A binder at this site has to cover small and aliphatic side chains while also satisfying nearby positive charges and the exposed polar groups of a loop. The target is an ISAzo13 family transposase from Pseudomonadota, or possibly one domain of it. Nothing here is assayed, and all structures and effects on binding are computed predictions.

Target sequence: MSTQTGYRQDIEVQMKRLFATLSEKDRRRYAAIEAAKLGSGGISAISSLFGLDAKTVRRGLTELALLDDPAQGRVRKKAVDANN

Starting minibinder, 71 residues: MEEFLKKYSEKGREKIRKAFREAMENPTVETLLKAIRIVYREGRNILSEEGLEEFIEFLLREIGDKIRENQ

The binder meets the target through helices 3 and 4. In each round, a script makes substitutions in the reference, meaning the best binder so far.

## Round 1: positions 52 and 57

Helix 4 receives leucine 52 to tyrosine and glutamate 57 to aspartate. Leu52 has no lasting target contact, while Glu57 forms a salt bridge with target Arg58. Predicted binding after these substitutions is far better than that of the starting design.

Tyr52 lies against target Thr62 and hydrogen-bonds to it, Asp57 keeps the bridge, and binder Leu60 reaches target Gly39. The tyrosine's reach and hydroxyl may help, as may the shorter, less flexible acid. Both are carried forward.

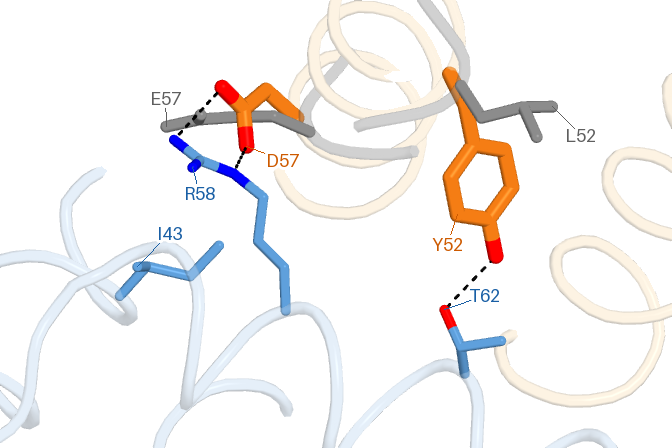
Leucine 52 to tyrosine and glutamate 57 to aspartate (old side chains gray, new orange) with target Ile43, Arg58 and Thr62 (blue). In every panel, a dashed line is a polar contact in that particular model; the description keeps to bonds found in a majority of the models.

## Round 2: positions 29, 51 and 61

The substitutions are valine 29 to isoleucine, glycine 51 to glutamate and arginine 61 to glutamate. Val29, on helix 3, grazes target Ala36. On helix 4, Arg61 grazes target Ser40 and Gly51 has no partner. This variant is predicted to bind the target better.

Ile29 now rests on target Ala36 and Glu61 on target Ser40, while Glu51 stays free. Firming up marginal contacts plausibly explains the gain, and all three enter the reference.

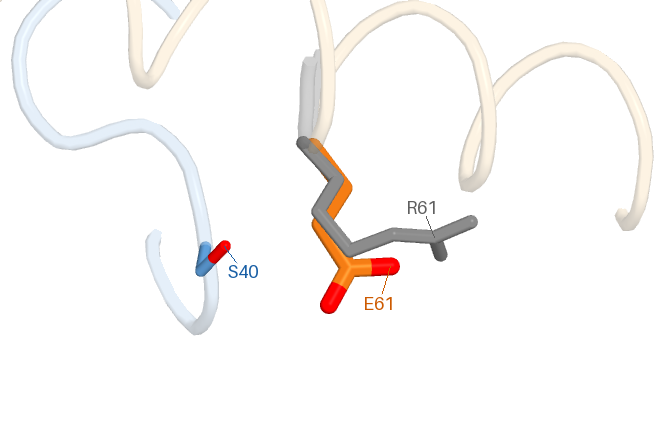
Arginine 61 to glutamate beside target Ser40.

## Round 3: positions 33, 36 and 53

Leucine 33 to tryptophan and isoleucine 36 to glycine on helix 3 accompany glutamate 53 to aspartate on helix 4. Leu33 covers target Leu64 and Ala65, Ile36 covers target Leu61 and Ala65, and Glu53 pairs with target Lys55 and Arg58. Owing to these changes, the modelled complex weakens greatly.

No reliable placement emerges. Tryptophan may crowd the hydrophobic patch, while glycine may leave a cavity and loosen the helix.

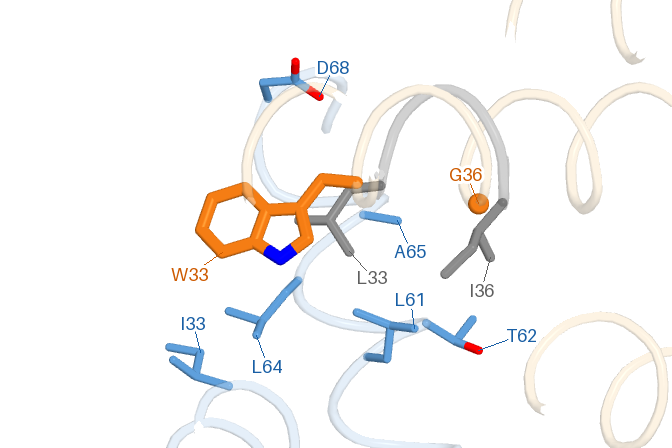
Leucine 33 to tryptophan and isoleucine 36 to glycine near target Leu61, Leu64 and Ala65.

## Round 4: positions 30, 33, 53 and 64

This round combines glutamate 30 to lysine, leucine 33 to isoleucine, glutamate 53 to tyrosine and glycine 64 to serine. Glu30 lies near the like-charged target Asp68, Gly64 skims target Ala36 and Gly39, and Leu33 and Glu53 sit as above. The predicted interaction loses strength against the reference.

Lys30 makes no contact, Ile33 keeps leucine's partners, and Ser64 hydrogen-bonds to the target Ala36 backbone. Tyr53 touches target Lys55 and Arg58 without pairing their charges, a likely cost, and binder Glu61 and Asp65 stop packing against target Ser40.

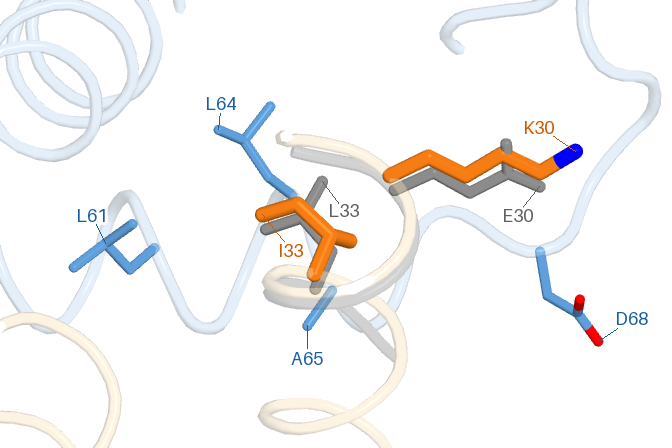
Leucine 33 to isoleucine and glutamate 30 to lysine near target Leu64, Ala65 and Asp68.

## Round 5: positions 11 and 44

Lysine 11 to glutamate in helix 2 and arginine 44 to lysine in a loop alter residues without steady target contacts. In their presence, computed binding appears unaffected.

Neither new residue engages the target, which probably explains the result, although binder Glu30 no longer approaches target Asp68. The reference stands.

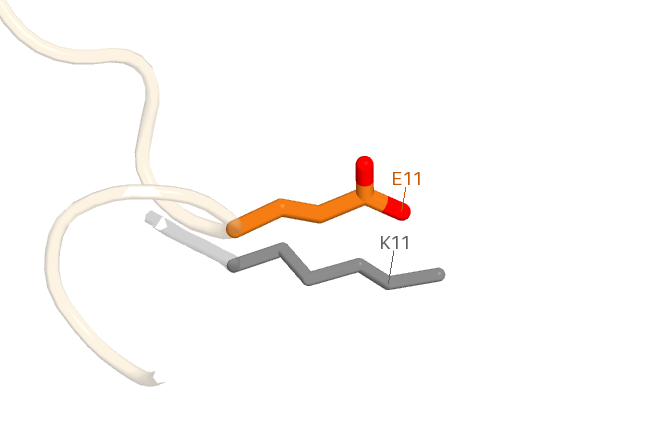
Lysine 11 to glutamate, with no target residue near enough to draw.

## Round 6: positions 37, 53 and 57

The substitutions are arginine 37 to phenylalanine, glutamate 53 to glutamine and aspartate 57 to tyrosine. Arg37, on helix 3, hydrogen-bonds to the target backbone at Ala65 and Asp68, and both acids pair with target Arg58. Relative to the reference, the variant is expected to bind far worse.

Its position on the target is uncertain. Removing both acids presumably leaves target Arg58 uncompensated, and a phenyl ring cannot replace arginine's hydrogen bonds.

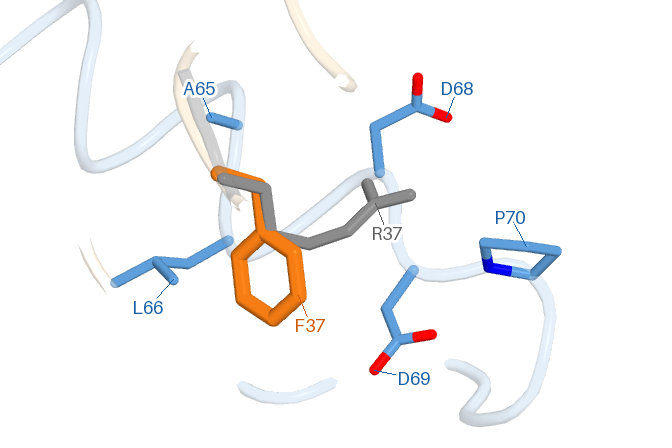
Arginine 37 to phenylalanine, overlaid on the reference pose, near target Ala65, Asp68 and Asp69.

## Round 7: positions 29, 57, 61 and 68

Isoleucine 29 to glutamate joins aspartate 57 to tryptophan, glutamate 61 to serine and arginine 68 to leucine. The original residues meet target Ala36, Arg58, Ser40 and Leu38, respectively. Predicted binding afterward is far worse than that of the reference.

No dependable arrangement is found. Possible causes include a charge facing an alanine, a lost salt bridge, and loss of binder Arg68's hydrogen bond to the target backbone.

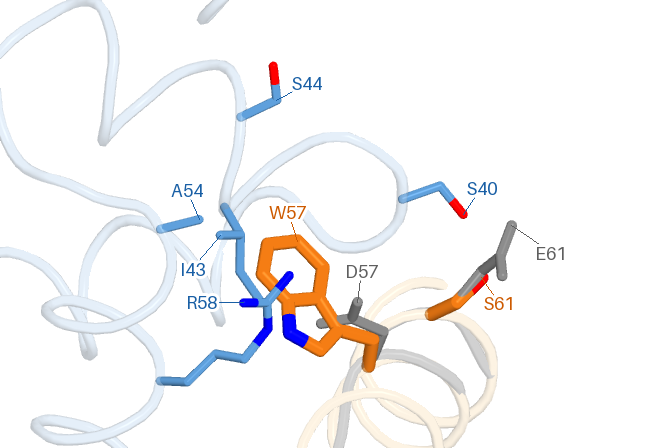
Aspartate 57 to tryptophan and glutamate 61 to serine, overlaid on the reference pose, near target Ser40, Ile43 and Arg58.

## Round 8: positions 57 and 65

Helix 4 receives aspartate 57 to glycine and aspartate 65 to proline. Asp57 pairs with target Arg58, while Asp65 hydrogen-bonds to both backbone and side chain of target Ser40. This variant is predicted to bind much worse.

Gly57 scarcely reaches target Arg58. Pro65 rests on target Gly39 and Ser40 without hydrogen bonds and may distort the helix. A new hydrogen bond from binder Glu61 to target Ser40 seems insufficient compensation.

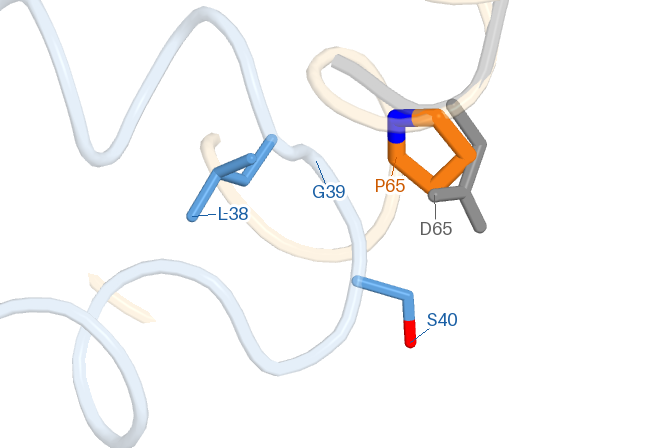
Aspartate 65 to proline beside target Leu38, Gly39 and Ser40.

## Round 9: positions 13, 34, 40 and 44

The substitutions are arginine 13 to lysine, lysine 34 to arginine, tyrosine 40 to leucine and arginine 44 to lysine. Only Tyr40, on helix 3, contacts the target, at Thr62 and Leu66. Owing to this set, the modelled complex strengthens.

Leu40 keeps both partners, the other three stay free, and binder Leu60 adds target Ala35. Binder Arg37 and Tyr52 lose their respective hydrogen bonds to target Ala65 and Thr62, so the contacts do not clearly explain the gain. All four are carried forward.

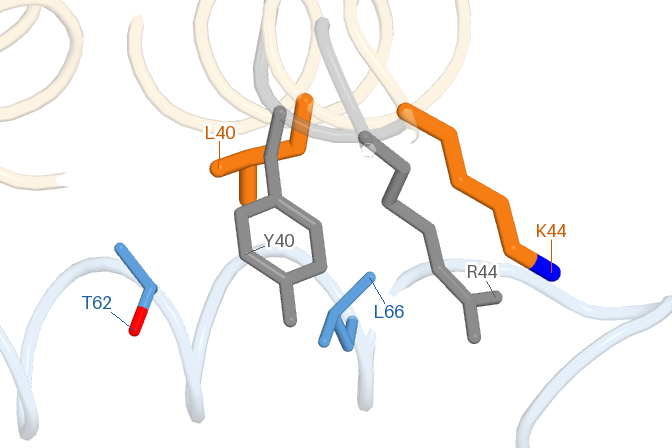
Tyrosine 40 to leucine and arginine 44 to lysine, with target Thr62 and Leu66.

## Round 10: positions 33, 36 and 41

Helix 3 receives leucine 33 to tyrosine, isoleucine 36 to glutamine and arginine 41 to lysine. Leu33 and Ile36 together cover target Leu61, Leu64 and Ala65, while Arg41 has no steady partner in the reference. The predicted interaction loses much of its strength.

The binder cannot be placed with confidence. Burying a hydroxyl and an amide against nonpolar side chains is probably costly.

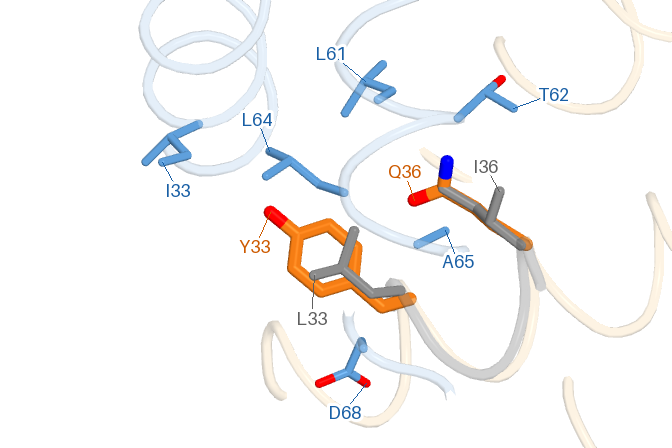
Leucine 33 to tyrosine and isoleucine 36 to glutamine near target Leu61, Leu64 and Ala65.

## Round 11: positions 33, 36 and 41

Leucine 33 to isoleucine and isoleucine 36 to phenylalanine alter the same hydrophobic contacts, alongside arginine 41 to tyrosine. In their presence, computed binding appears greatly diminished.

Ile33 keeps its partners and Tyr41 brushes target Asp69, but Phe36 retains only target Leu61. The binder shifts, separating its Leu40 from target Leu66 and its Leu60 from target Ala35 and Gly39. The patch seems to demand the proper shape as well as hydrophobicity.

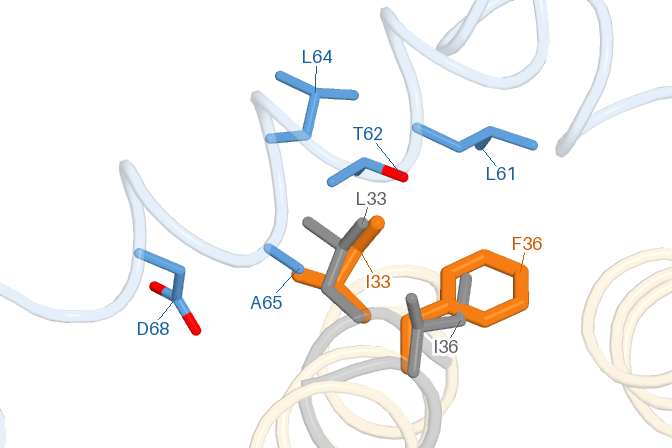
Leucine 33 to isoleucine and isoleucine 36 to phenylalanine near target Leu61, Leu64 and Ala65.

## Round 12: positions 40, 41, 60 and 68

This round combines leucine 40 to histidine, arginine 41 to tyrosine, leucine 60 to isoleucine and arginine 68 to leucine. Leu40 meets target Thr62 and Leu66, and Arg41 is free. Leu60 nestles among target Ala35, Ala36, Gly39, Ile43 and Leu61, and Arg68 hydrogen-bonds to the target Leu38 backbone. Relative to the reference, the variant is expected to bind worse.

His40 keeps leucine's partners, while Tyr41 and binder Tyr52 hydrogen-bond to target Asp69 and Thr62, respectively. However, Ile60 misses target Gly39 and Leu61, and Leu68 offers only packing. These losses apparently outweigh the new bonds.

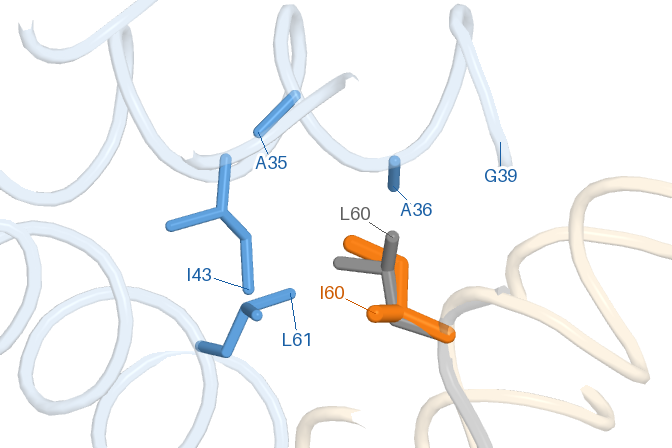
Leucine 60 to isoleucine among target Ala35, Ala36, Gly39, Ile43 and Leu61.

## Round 13: positions 30, 40 and 57

Glutamate 30 to alanine accompanies two reversions, leucine 40 to tyrosine and aspartate 57 to glutamate. Glu30 is free, Leu40 meets target Thr62 and Leu66, and Asp57 pairs with target Arg58. Predicted binding afterward is on par with that of the reference, which is retained.

Ala30 stays free, Tyr40 keeps both partners, and Glu57 preserves the bridge while touching target Ile43. Either residue seems acceptable at 40 and 57, which cautions against crediting these positions for earlier gains.

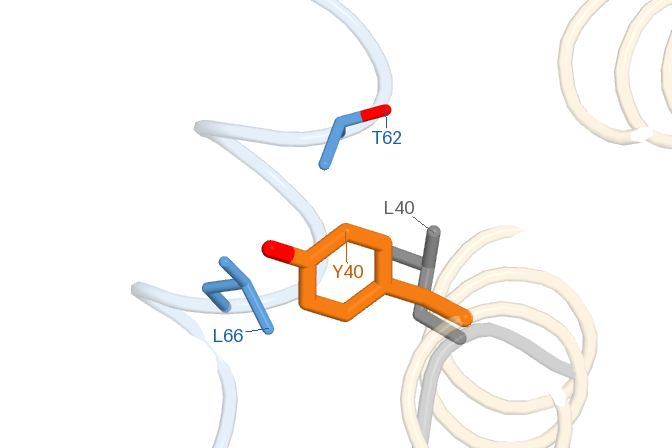
Leucine 40 to tyrosine beside target Thr62 and Leu66.

## Round 14: positions 33, 37 and 65

The substitutions are leucine 33 to valine, arginine 37 to lysine and aspartate 65 to leucine. Leu33 covers target Leu64 and Ala65, Arg37 also meets that alanine, and Asp65 holds target Ser40. This variant is predicted to bind far worse.

No trustworthy geometry results. Leucine cannot reproduce aspartate's hydrogen bonds, and the smaller valine may pack less fully.

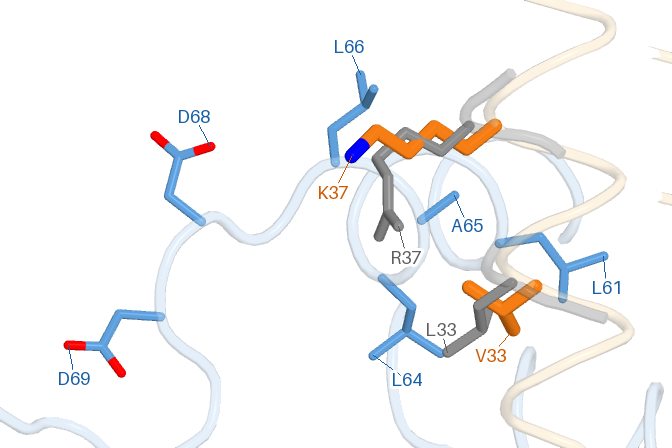
Arginine 37 to lysine and leucine 33 to valine near target Leu64, Ala65 and Asp68.

## Round 15: positions 36, 37 and 40

Helix 3 receives isoleucine 36 to tryptophan, arginine 37 to alanine and leucine 40 to alanine. Together the original residues cover target Leu61, Thr62, Ala65 and Leu66. Owing to these substitutions, the modelled complex weakens sharply.

The new contacts cannot be assigned reliably. Tryptophan may wedge the helices apart while the alanines remove supporting surface.

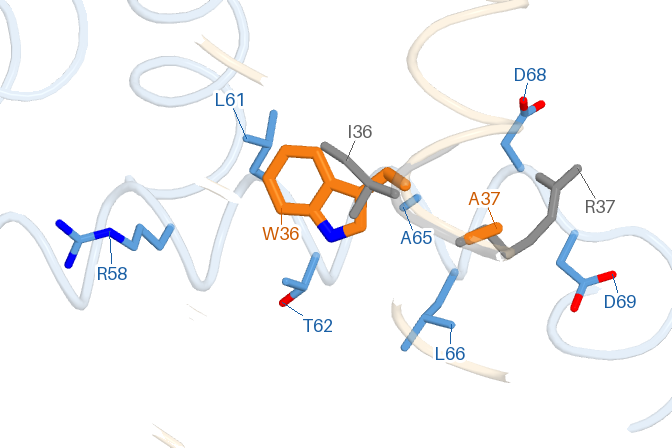
Isoleucine 36 to tryptophan and arginine 37 to alanine, overlaid on the reference pose, near target Leu61, Thr62 and Ala65.

## Round 16: positions 33 and 56

Leucine 33 to isoleucine is paired with isoleucine 56 to tyrosine. Leu33 covers target Leu64 and Ala65, and Ile56, on helix 4, lightly touches target Leu61 and Thr62. The predicted interaction loses a great deal of strength against the reference.

Ile33 keeps both partners, and Tyr56 packs against target Thr62 and hydrogen-bonds to it. These contacts do not explain the loss.

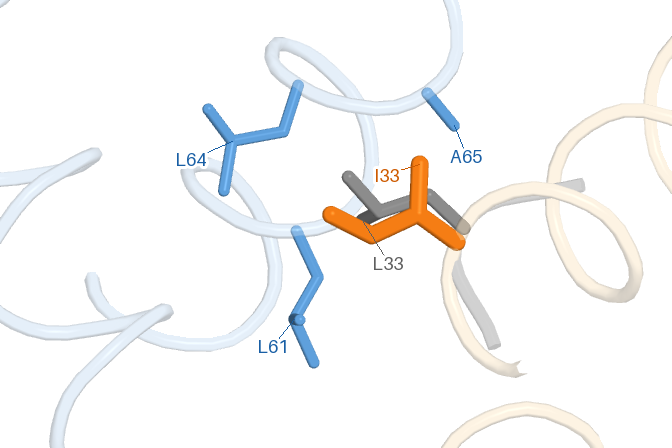
Leucine 33 to isoleucine near target Leu61, Leu64 and Ala65.

## Round 17: positions 60 and 68

Helix 4 receives leucine 60 to arginine and arginine 68 to lysine. Leu60 fills the pocket around target Ala36 and Ile43, and Arg68 bonds to the target Leu38 backbone. With these substitutions present, computed binding appears diminished.

Arg60 hydrogen-bonds to the target Gly39 backbone but loses target Ala35. Lys68 merely rests on target Leu38, and binder Ile29 leaves target Ala36. A charge in this nonpolar pocket and the missing bond at 68 may both contribute.

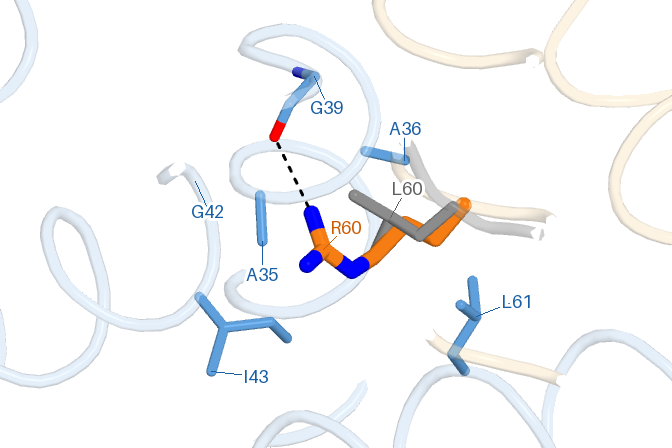
Leucine 60 to arginine among target Ala35, Ala36, Gly39, Ile43 and Leu61.

## Round 18: positions 33 and 68

Leucine 33 to valine and arginine 68 to glutamine alter the packing on target Leu64 and Ala65 and the bond to target Leu38. Relative to the reference, the variant is expected to bind far worse.

Val33 keeps its partners, but Gln68 only skims target Lys37 and Leu38, and binder Ile29 leaves target Ala36. Shortening both side chains may loosen this end of the interface.

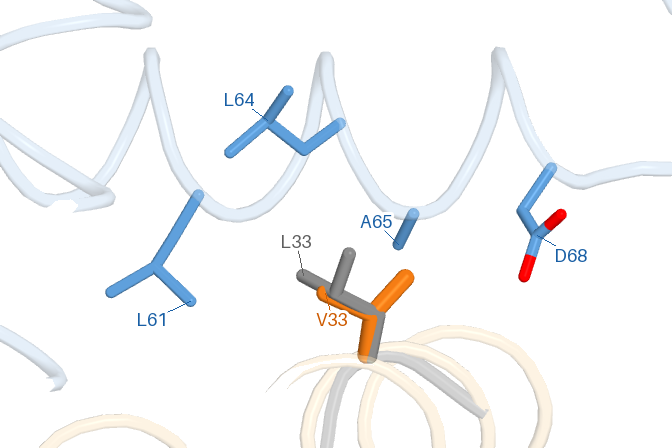
Leucine 33 to valine near target Leu61, Leu64 and Ala65.

## The resulting design

The best design is that of round 9, which also carries the substitutions of rounds 1 and 2. It is predicted to bind far better than the start, through a confidently modelled interface.

Final sequence: MEEFLKKYSEKGKEKIRKAFREAMENPTIETLLRAIRIVLREGKNILSEEEYEEFIDFLLEEIGDKIRENQ

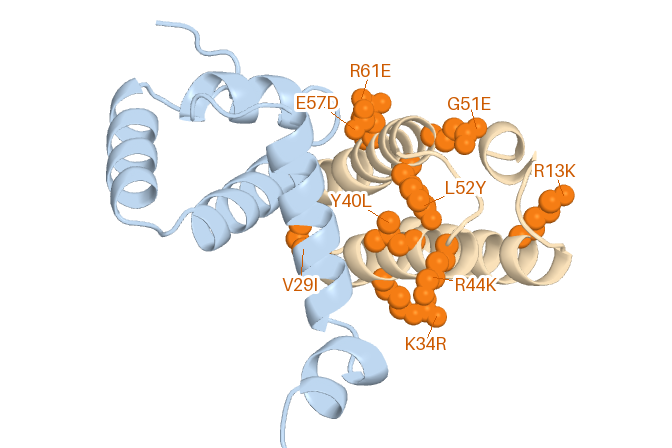
The final complex, with the target pale blue, the binder pale orange and side chains that differ from the start as orange spheres.

Because substitutions always come in groups, preferences at single positions are inferences. The predictions favor a closely fitted aliphatic center, with binder Leu33 and Ile36 over target Leu61, Leu64 and Ala65, Ile29 on target Ala36, and Leu60 in the pocket beside target Ile43. Position 40 accepts leucine or tyrosine. Binder Tyr52 arrives with the large predicted gain but has no steady contact in the final model.

Around this center, the predictions favor Glu53 and either acid at 57 facing target Lys55 and Arg58, Glu61 and Asp65 at target Ser40, Arg37 against target Ala65, and Arg68 reaching the target Leu38 backbone. They disfavor aromatic or beta-branched residues at binder position 33, glycine, glutamine or aromatics at 36, isoleucine or arginine at 60, and giving up the salt bridges or the hydrogen bonds at 65 and 68 for packing alone.